Target, a DUF2690 domain-containing protein: MNALTRKFATVGSALAMAGSSLLLASSPASAATSCYASSCAGLDPSTTICQNDARTVADTDYPGVELRYSPTCRAAWARYNRGAGFSFDVSIERWNGSYGTAVYSTHYSGNGSTVWTRMINDAGLLARACGRVSANDYGCSAAY

Starting minibinder, 64 residues: METFTIEKDGKRITIYVWIEDGALVVLIEYKSGEEAKLTFSEDTSDVDREAGLNIIRRAIEEVL

Predicted structure:
Amino acid sequence: MNALTRKFATVGSALAMAGSSLLLASSPASAATSCYASSCAGLDPSTTICQNDARTVADTDYPGVELRYSPTCRAAWARYNRGAGFSFDVSIERWNGSYGTAVYSTHYSGNGSTVWTRMINDAGLLARACGRVSANDYGCSAAY
Amino acid sequence: METFTIEKDGKRITIYVWIEDGALVVLIEYKSGEEAKLTFSEDTSDVDREAGLNIIRRAIEEVL
């Protein structure tokens, strides 16, 4: 195979790889970061493989914030997508068995958007999701 | 309360540090408006302390 044939085969392979890469790139930009447990802490779940197997393991009755957990990543975050017309903060807590300490908090503006927090490690640990309207008006999920 | 702002290339975080009820509290505010709140006390386990420090380090590294 001469140099010209290799060049065309390389270009053809690049186009085929580009087509395959477009299919791979059209899969979620999920060429997505892999992480596990503590290495997931502080990452946006939407940029990681953790979103691919996440499930809601608990939620608040009020205002309906979900505790999301990825078994693959052993990481947790909070998400809200219930469309309330009032604003509140969405948070993910580290639960120590007696009280929770909010680690990440993001604001839901009452506009019907979906919001979520960054992840925390949940391998062998407990987390809760919380929604907070005010200091004394809030709800948290069961710990998972 | 101490406040530190780190800004580079359109990225920004602001870090607030204070003492509350005998604990060191660190609040990180991302440009998006998301916040991380970390509390360090004598009761904080080594694992939780390291996790909190890693969150701070990662937040700074995202800007720099």

The site centered on the target strand running from A102 to T106. Nearby lay the target's R118 loop and a patch formed by helical S38 and S39 and loop residues A41, G42 and L43.

The binder's strand 4 paired with the target strand, with backbone hydrogen bonds from E35 to target S105 and from K37 to target V103. Binder Y30, A36 and I55 gathered around target Y104, while binder E34 and E62 formed salt bridges with target R118. All structures and binding effects described here were predicted by computation, and none was measured in an experiment.

## Design 1: G33->S

Binder G33, in strand 4, had no stable contact with the target. With serine there, the design ranked higher and became the working design. The binder shifted, and S33 made a backbone hydrogen bond with target H107, while binder E34 lost its bond to the target R118 backbone. Serine suits strands better than glycine does and may have helped extend the pairing.

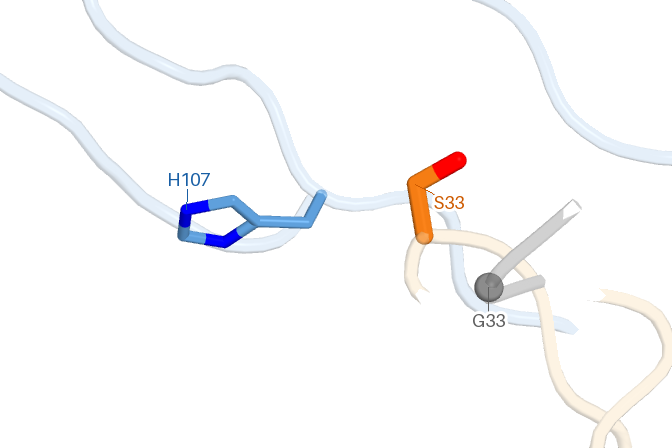
G33->S near target H107, with the old side chain gray, the new one orange and target residues blue, as in every close-up. Each close-up shows one of several predicted models, with close polar atoms joined by dashes; some don't hold up in repeat predictions, and the text doesn't count them.

## Design 2: E34->W/E62->D

Binder E34 in strand 4 and E62 in the helix both formed salt bridges with target R118. The calculation strongly disfavored changing the pair and gave no reliable placement for the binder. Tryptophan removed one negative charge and aspartate shortened the reach of the other, so either could have been responsible.

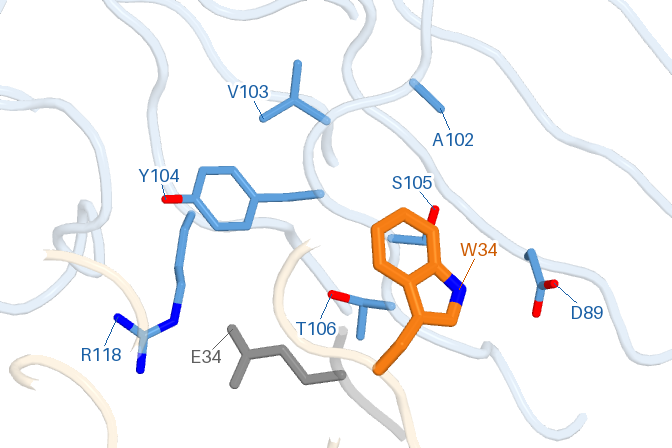
Superimposed view of E34->W with target Y104, S105, T106 and R118.

## Design 3: A36->Y/E62->G

Binder A36, in strand 4, rested against target Y104, and E62 paired with target R118. This design ranked far lower, and its binding mode was uncertain. Tyrosine may have crowded Y104, while glycine removed a charge and could have loosened the helix. The two effects could not be separated.

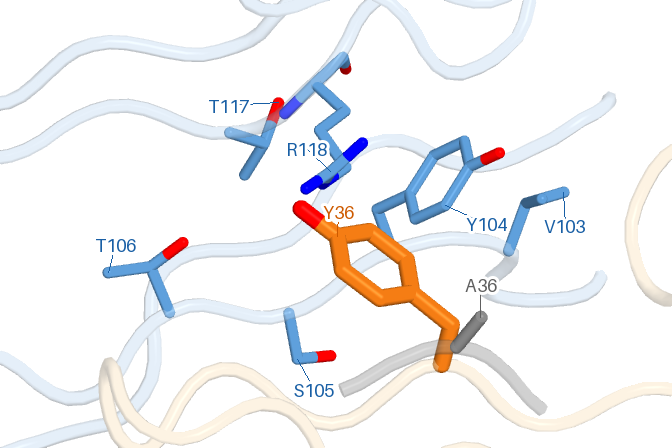
Superimposed view of A36->Y with target Y104, S105 and R118.

## Design 4: K37->L

Binder K37 bonded to target V103 through its backbone. Leucine in its place was heavily disfavored, leaving no trustworthy model of the complex. Since leucine can make the same backbone bond, the contacts did not explain the result.

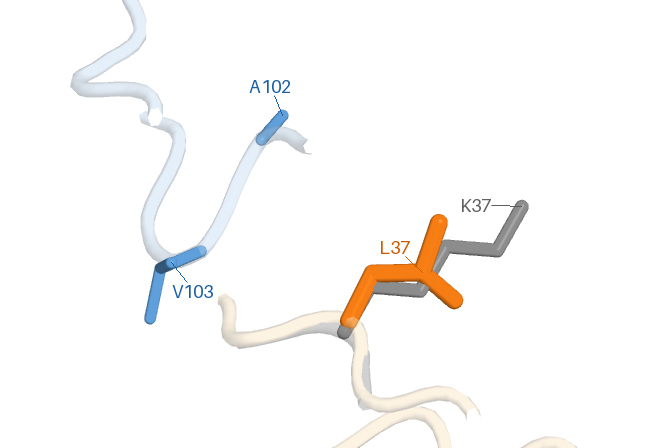
Superimposed view of K37->L with target A102 and V103.

## Design 5: A36->N/R58->A

Binder A36 touched target Y104. R58, in the binder helix, hydrogen-bonded to the backbones of target S39 and A41 and leaned on G42 and L43. The double substitution ranked much lower, and the binder could not be placed with confidence. Alanine may have cost the helix its anchor, or polar asparagine may have sat poorly against the aromatic ring.

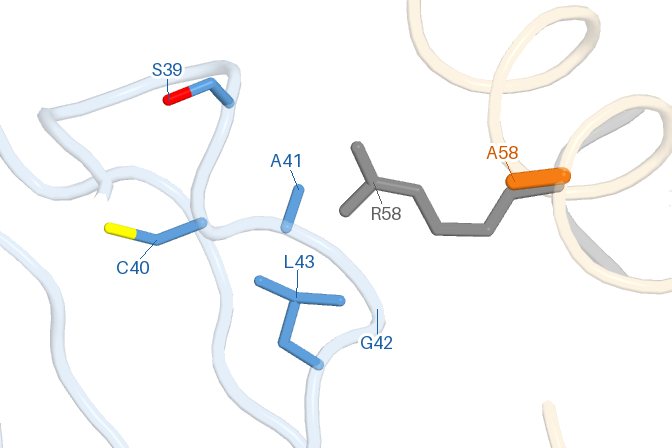
Superimposed view of R58->A with target S39, A41, G42 and L43.

## Design 6: E34->K

Binder E34 lay against target R118 and balanced its charge. The calculation strongly disfavored lysine and found no dependable binding arrangement. This substitution came alone, and the likely cause was that an attraction to R118 had become a repulsion.

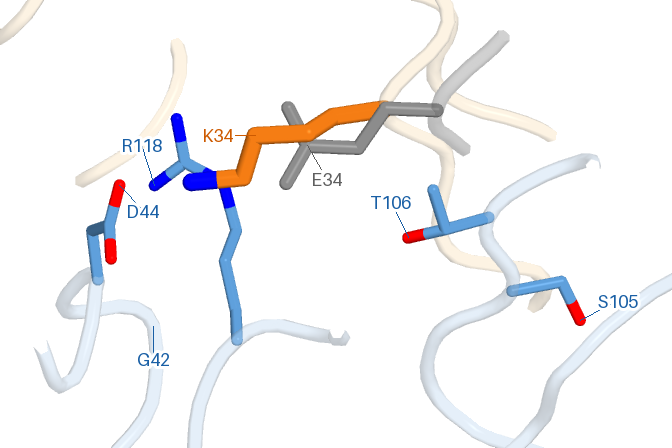
Superimposed view of E34->K with target S105, T106 and R118.

## Design 7: R58->H

Binder R58 reached across target S39, A41, G42 and L43. With histidine, the design ranked far higher and took over as the working design.

H58 kept only the bond to the target A41 backbone and the contact with L43, but the binder settled differently. Its Y30 gained a hydrogen bond to target Y104, and its E34 now pressed against Y104 and T106. The compact ring probably allowed a better fit along the strand, so a residue could lose contacts while the interface as a whole improved.

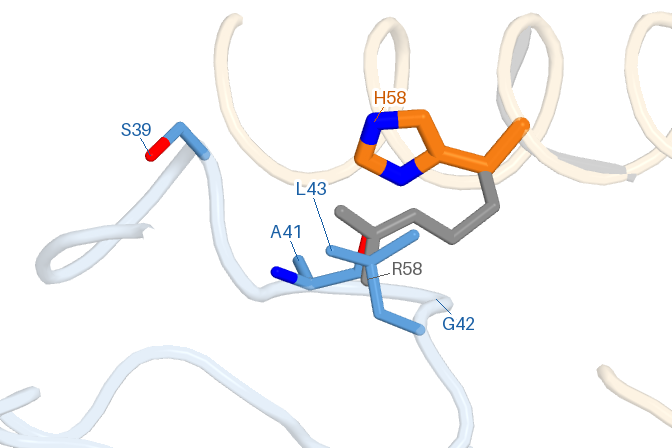
Superimposed view of R58->H with target S39, A41, G42 and L43.

## Design 8: T39->I

Binder T39, farther along strand 4, made no lasting target contact. Isoleucine sent the design far down the ranking, with no well-defined complex. Both side chains suit strands, and the contacts offered no explanation.

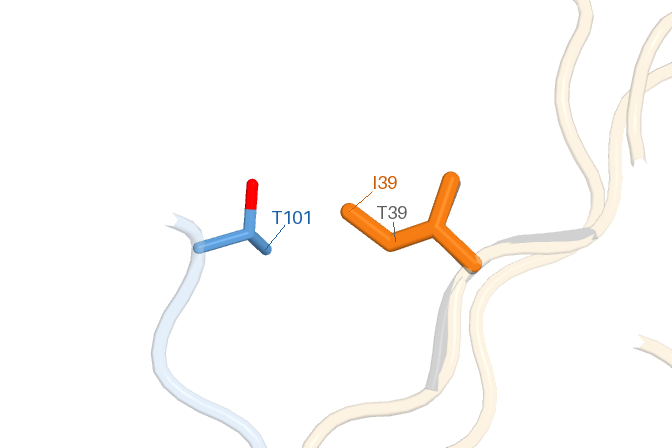
Superimposed view of T39->I with target T101.

## Design 9: A36->M

The methyl group of binder A36 sat against target Y104. Methionine was strongly disfavored by the calculation. M36 still touched Y104, but the binder moved, and its Y30 and E34 both lost contact with that ring. New hydrogen bonds, from binder Y30 to target R118 and from binder S33 to target S109, did not compensate. The longer side chain probably displaced its neighbors from Y104.

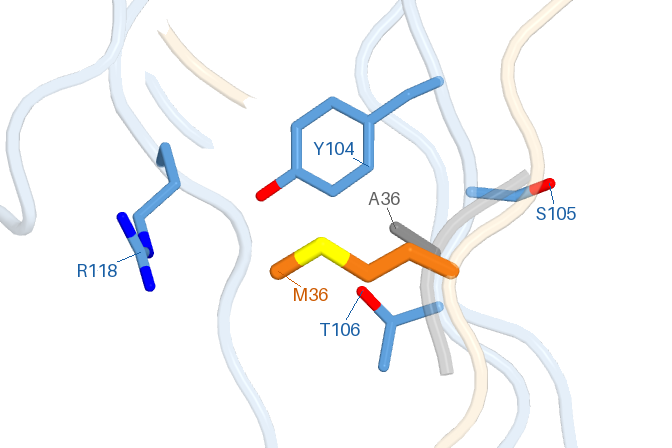
Superimposed view of A36->M with target Y104, S105, T106 and R118.

## Design 10: H58->K

Binder H58 bonded to the target A41 backbone and touched L43. The lysine variant ranked far lower. K58 bonded to the backbones of target S39 and A41, as arginine had, but lost L43. The binder also shifted, giving up the Y30 and E34 contacts gained in design 7. This supported the inference that a long, positively charged side chain here held the binder in a less favorable position.

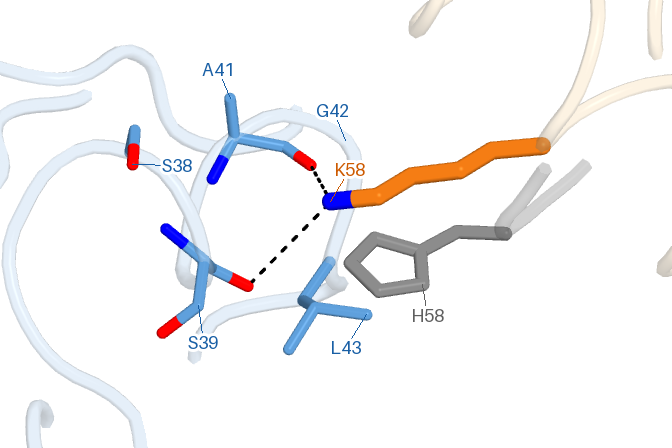
H58->K with target S39, A41, G42 and L43.

## Design 11: A23->R/H58->R

Binder A23, in strand 3, had no regular target partner, whereas H58 met target A41 and L43. The two arginines were sharply disfavored, and the binder's position became uncertain. Undoing the gain from histidine plausibly contributed, but R58 had supported a defined complex earlier, so R23 may also have mattered.

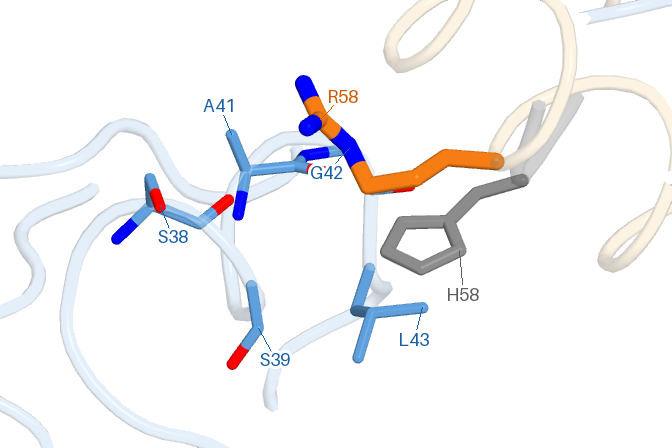
Superimposed view of H58->R with target S39, A41, G42 and L43.

## Design 12: I56->M

Binder I56, in the helix, had no persistent contact with the target. Methionine ranked much lower, although it made no such contact either. The interface did not account for the drop, which might have reflected altered packing within the binder.

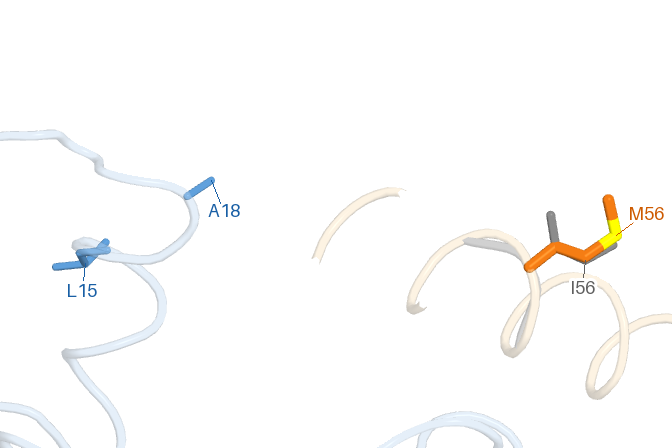
I56->M with target L15 and A18.

## Design 13: E34->T

By now binder E34 touched target Y104 and T106 and held R118 through both a salt bridge and a hydrogen bond to its backbone. The calculation strongly disfavored threonine and produced no convincing complex. Threonine is short and neutral, so this result suggested that position 34 needed glutamate's reach or charge, beyond simply avoiding repulsion.

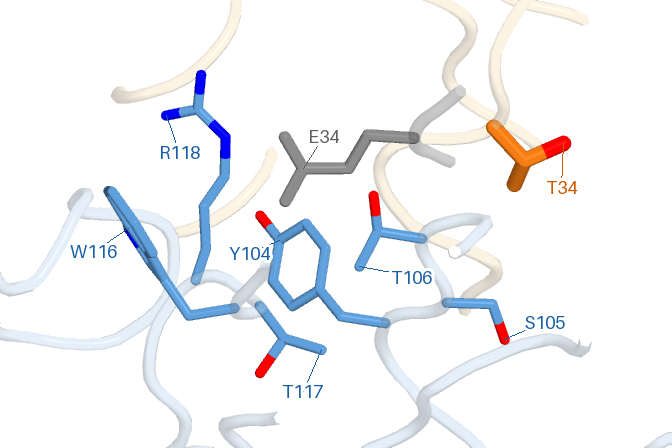
Superimposed view of E34->T with target Y104, T106 and R118.

## Design 14: F40->W

Binder F40, in strand 4, did not consistently touch the target. The tryptophan design ranked far lower and had no reliable docking position. The larger ring may have strained the binder's fold, though no target contact pointed to a cause.

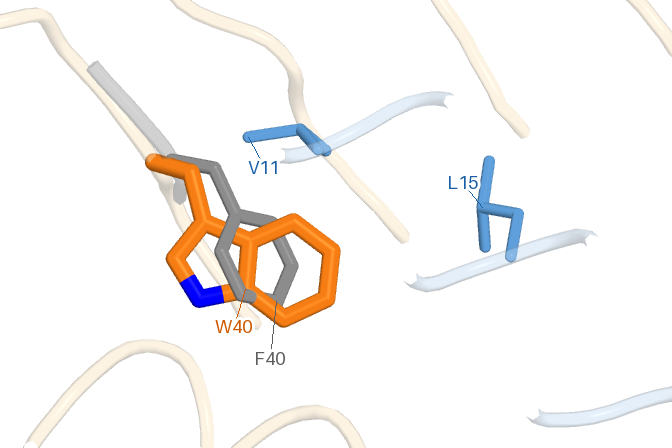
Superimposed view of F40->W with target V11 and L15.

## Design 15: S33->G/K37->L

Binder S33 now only grazed target S105, T106 and H107, and K37 still made its backbone bond with target V103. Together the substitutions were strongly favored by the calculation, and this became the working design.

G33 brushed S105 and L37 kept the V103 bond, so the local contacts explained little, and neither substitution could be credited alone. The same leucine had been disfavored in design 4, alongside S33 and R58. Its effect apparently depended on the rest of the binder.

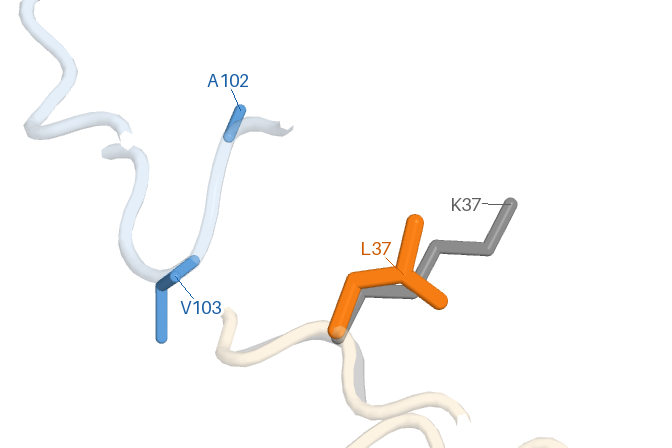
Superimposed view of K37->L with target A102 and V103.

## Design 16: E34->W/I60->Y

Binder E34 lay against target Y104, T106 and T117 and kept both bonds to R118, while helix residue I60 had no steady partner on the target. This pair ranked far lower, with no credible binding geometry. Losing glutamate was a likely cause, given designs 6 and 13, but the tyrosine's share was unknown.

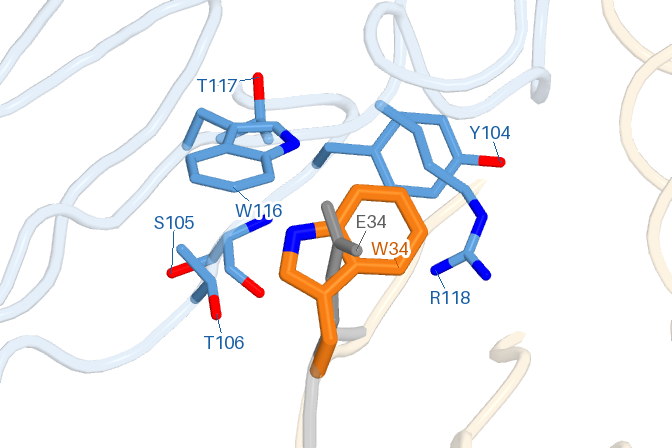
Superimposed view of E34->W with target Y104, T106, T117 and R118.

## What the predictions favored

The best design overall was design 15: METFTIEKDGKRITIYVWIEDGALVVLIEYKSGEEALLTFSEDTSDVDREAGLNIIRHAIEEVL

It ranked far higher than the start and had a confidently predicted interface. With position 33 back to glycine, it differed from the start only by K37->L/R58->H.

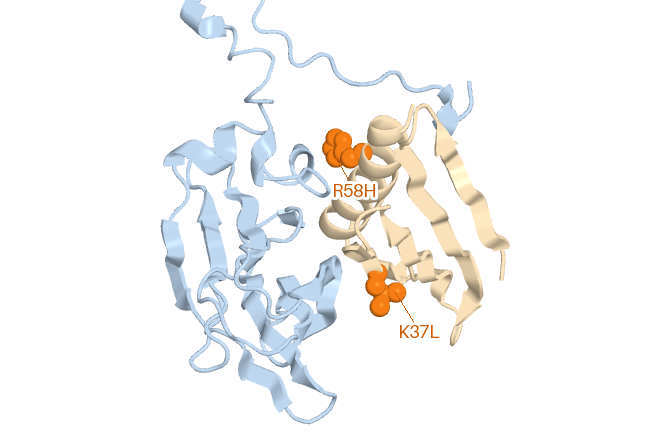
The final complex, with the target pale blue, the binder pale orange and side chains that differ from the start as orange spheres.

The predictions favored a binder strand paired with target V103 and S105 through the backbones of binder positions 37 and 35. Leucine at 37 was favored only in combination with G33 and H58. Target Y104 was best surrounded by a hydrogen-bonding tyrosine at binder position 30, a small alanine at 36 and hydrophobic I55, which also touched target A41 and G42.

Target R118 called for acidic partners. Glutamate at binder position 34 had the clearest support, since every design that replaced it ranked far lower. Binder E62 supplied a second salt bridge but was never changed alone.

On the helix, the calculation preferred a compact histidine at 58, against target L43, to arginine or lysine. Binder E50, A51 and N54 met target S38 in the final model, with E50 and N54 forming hydrogen bonds, though none of the three was varied.

The predictions argued against neutralizing or reversing the charge at binder position 34, enlarging 36 or placing a long basic side chain at 58. They also warned against treating residues without target contacts as free to change, since single substitutions at binder positions 39, 40 and 56 were all strongly disfavored.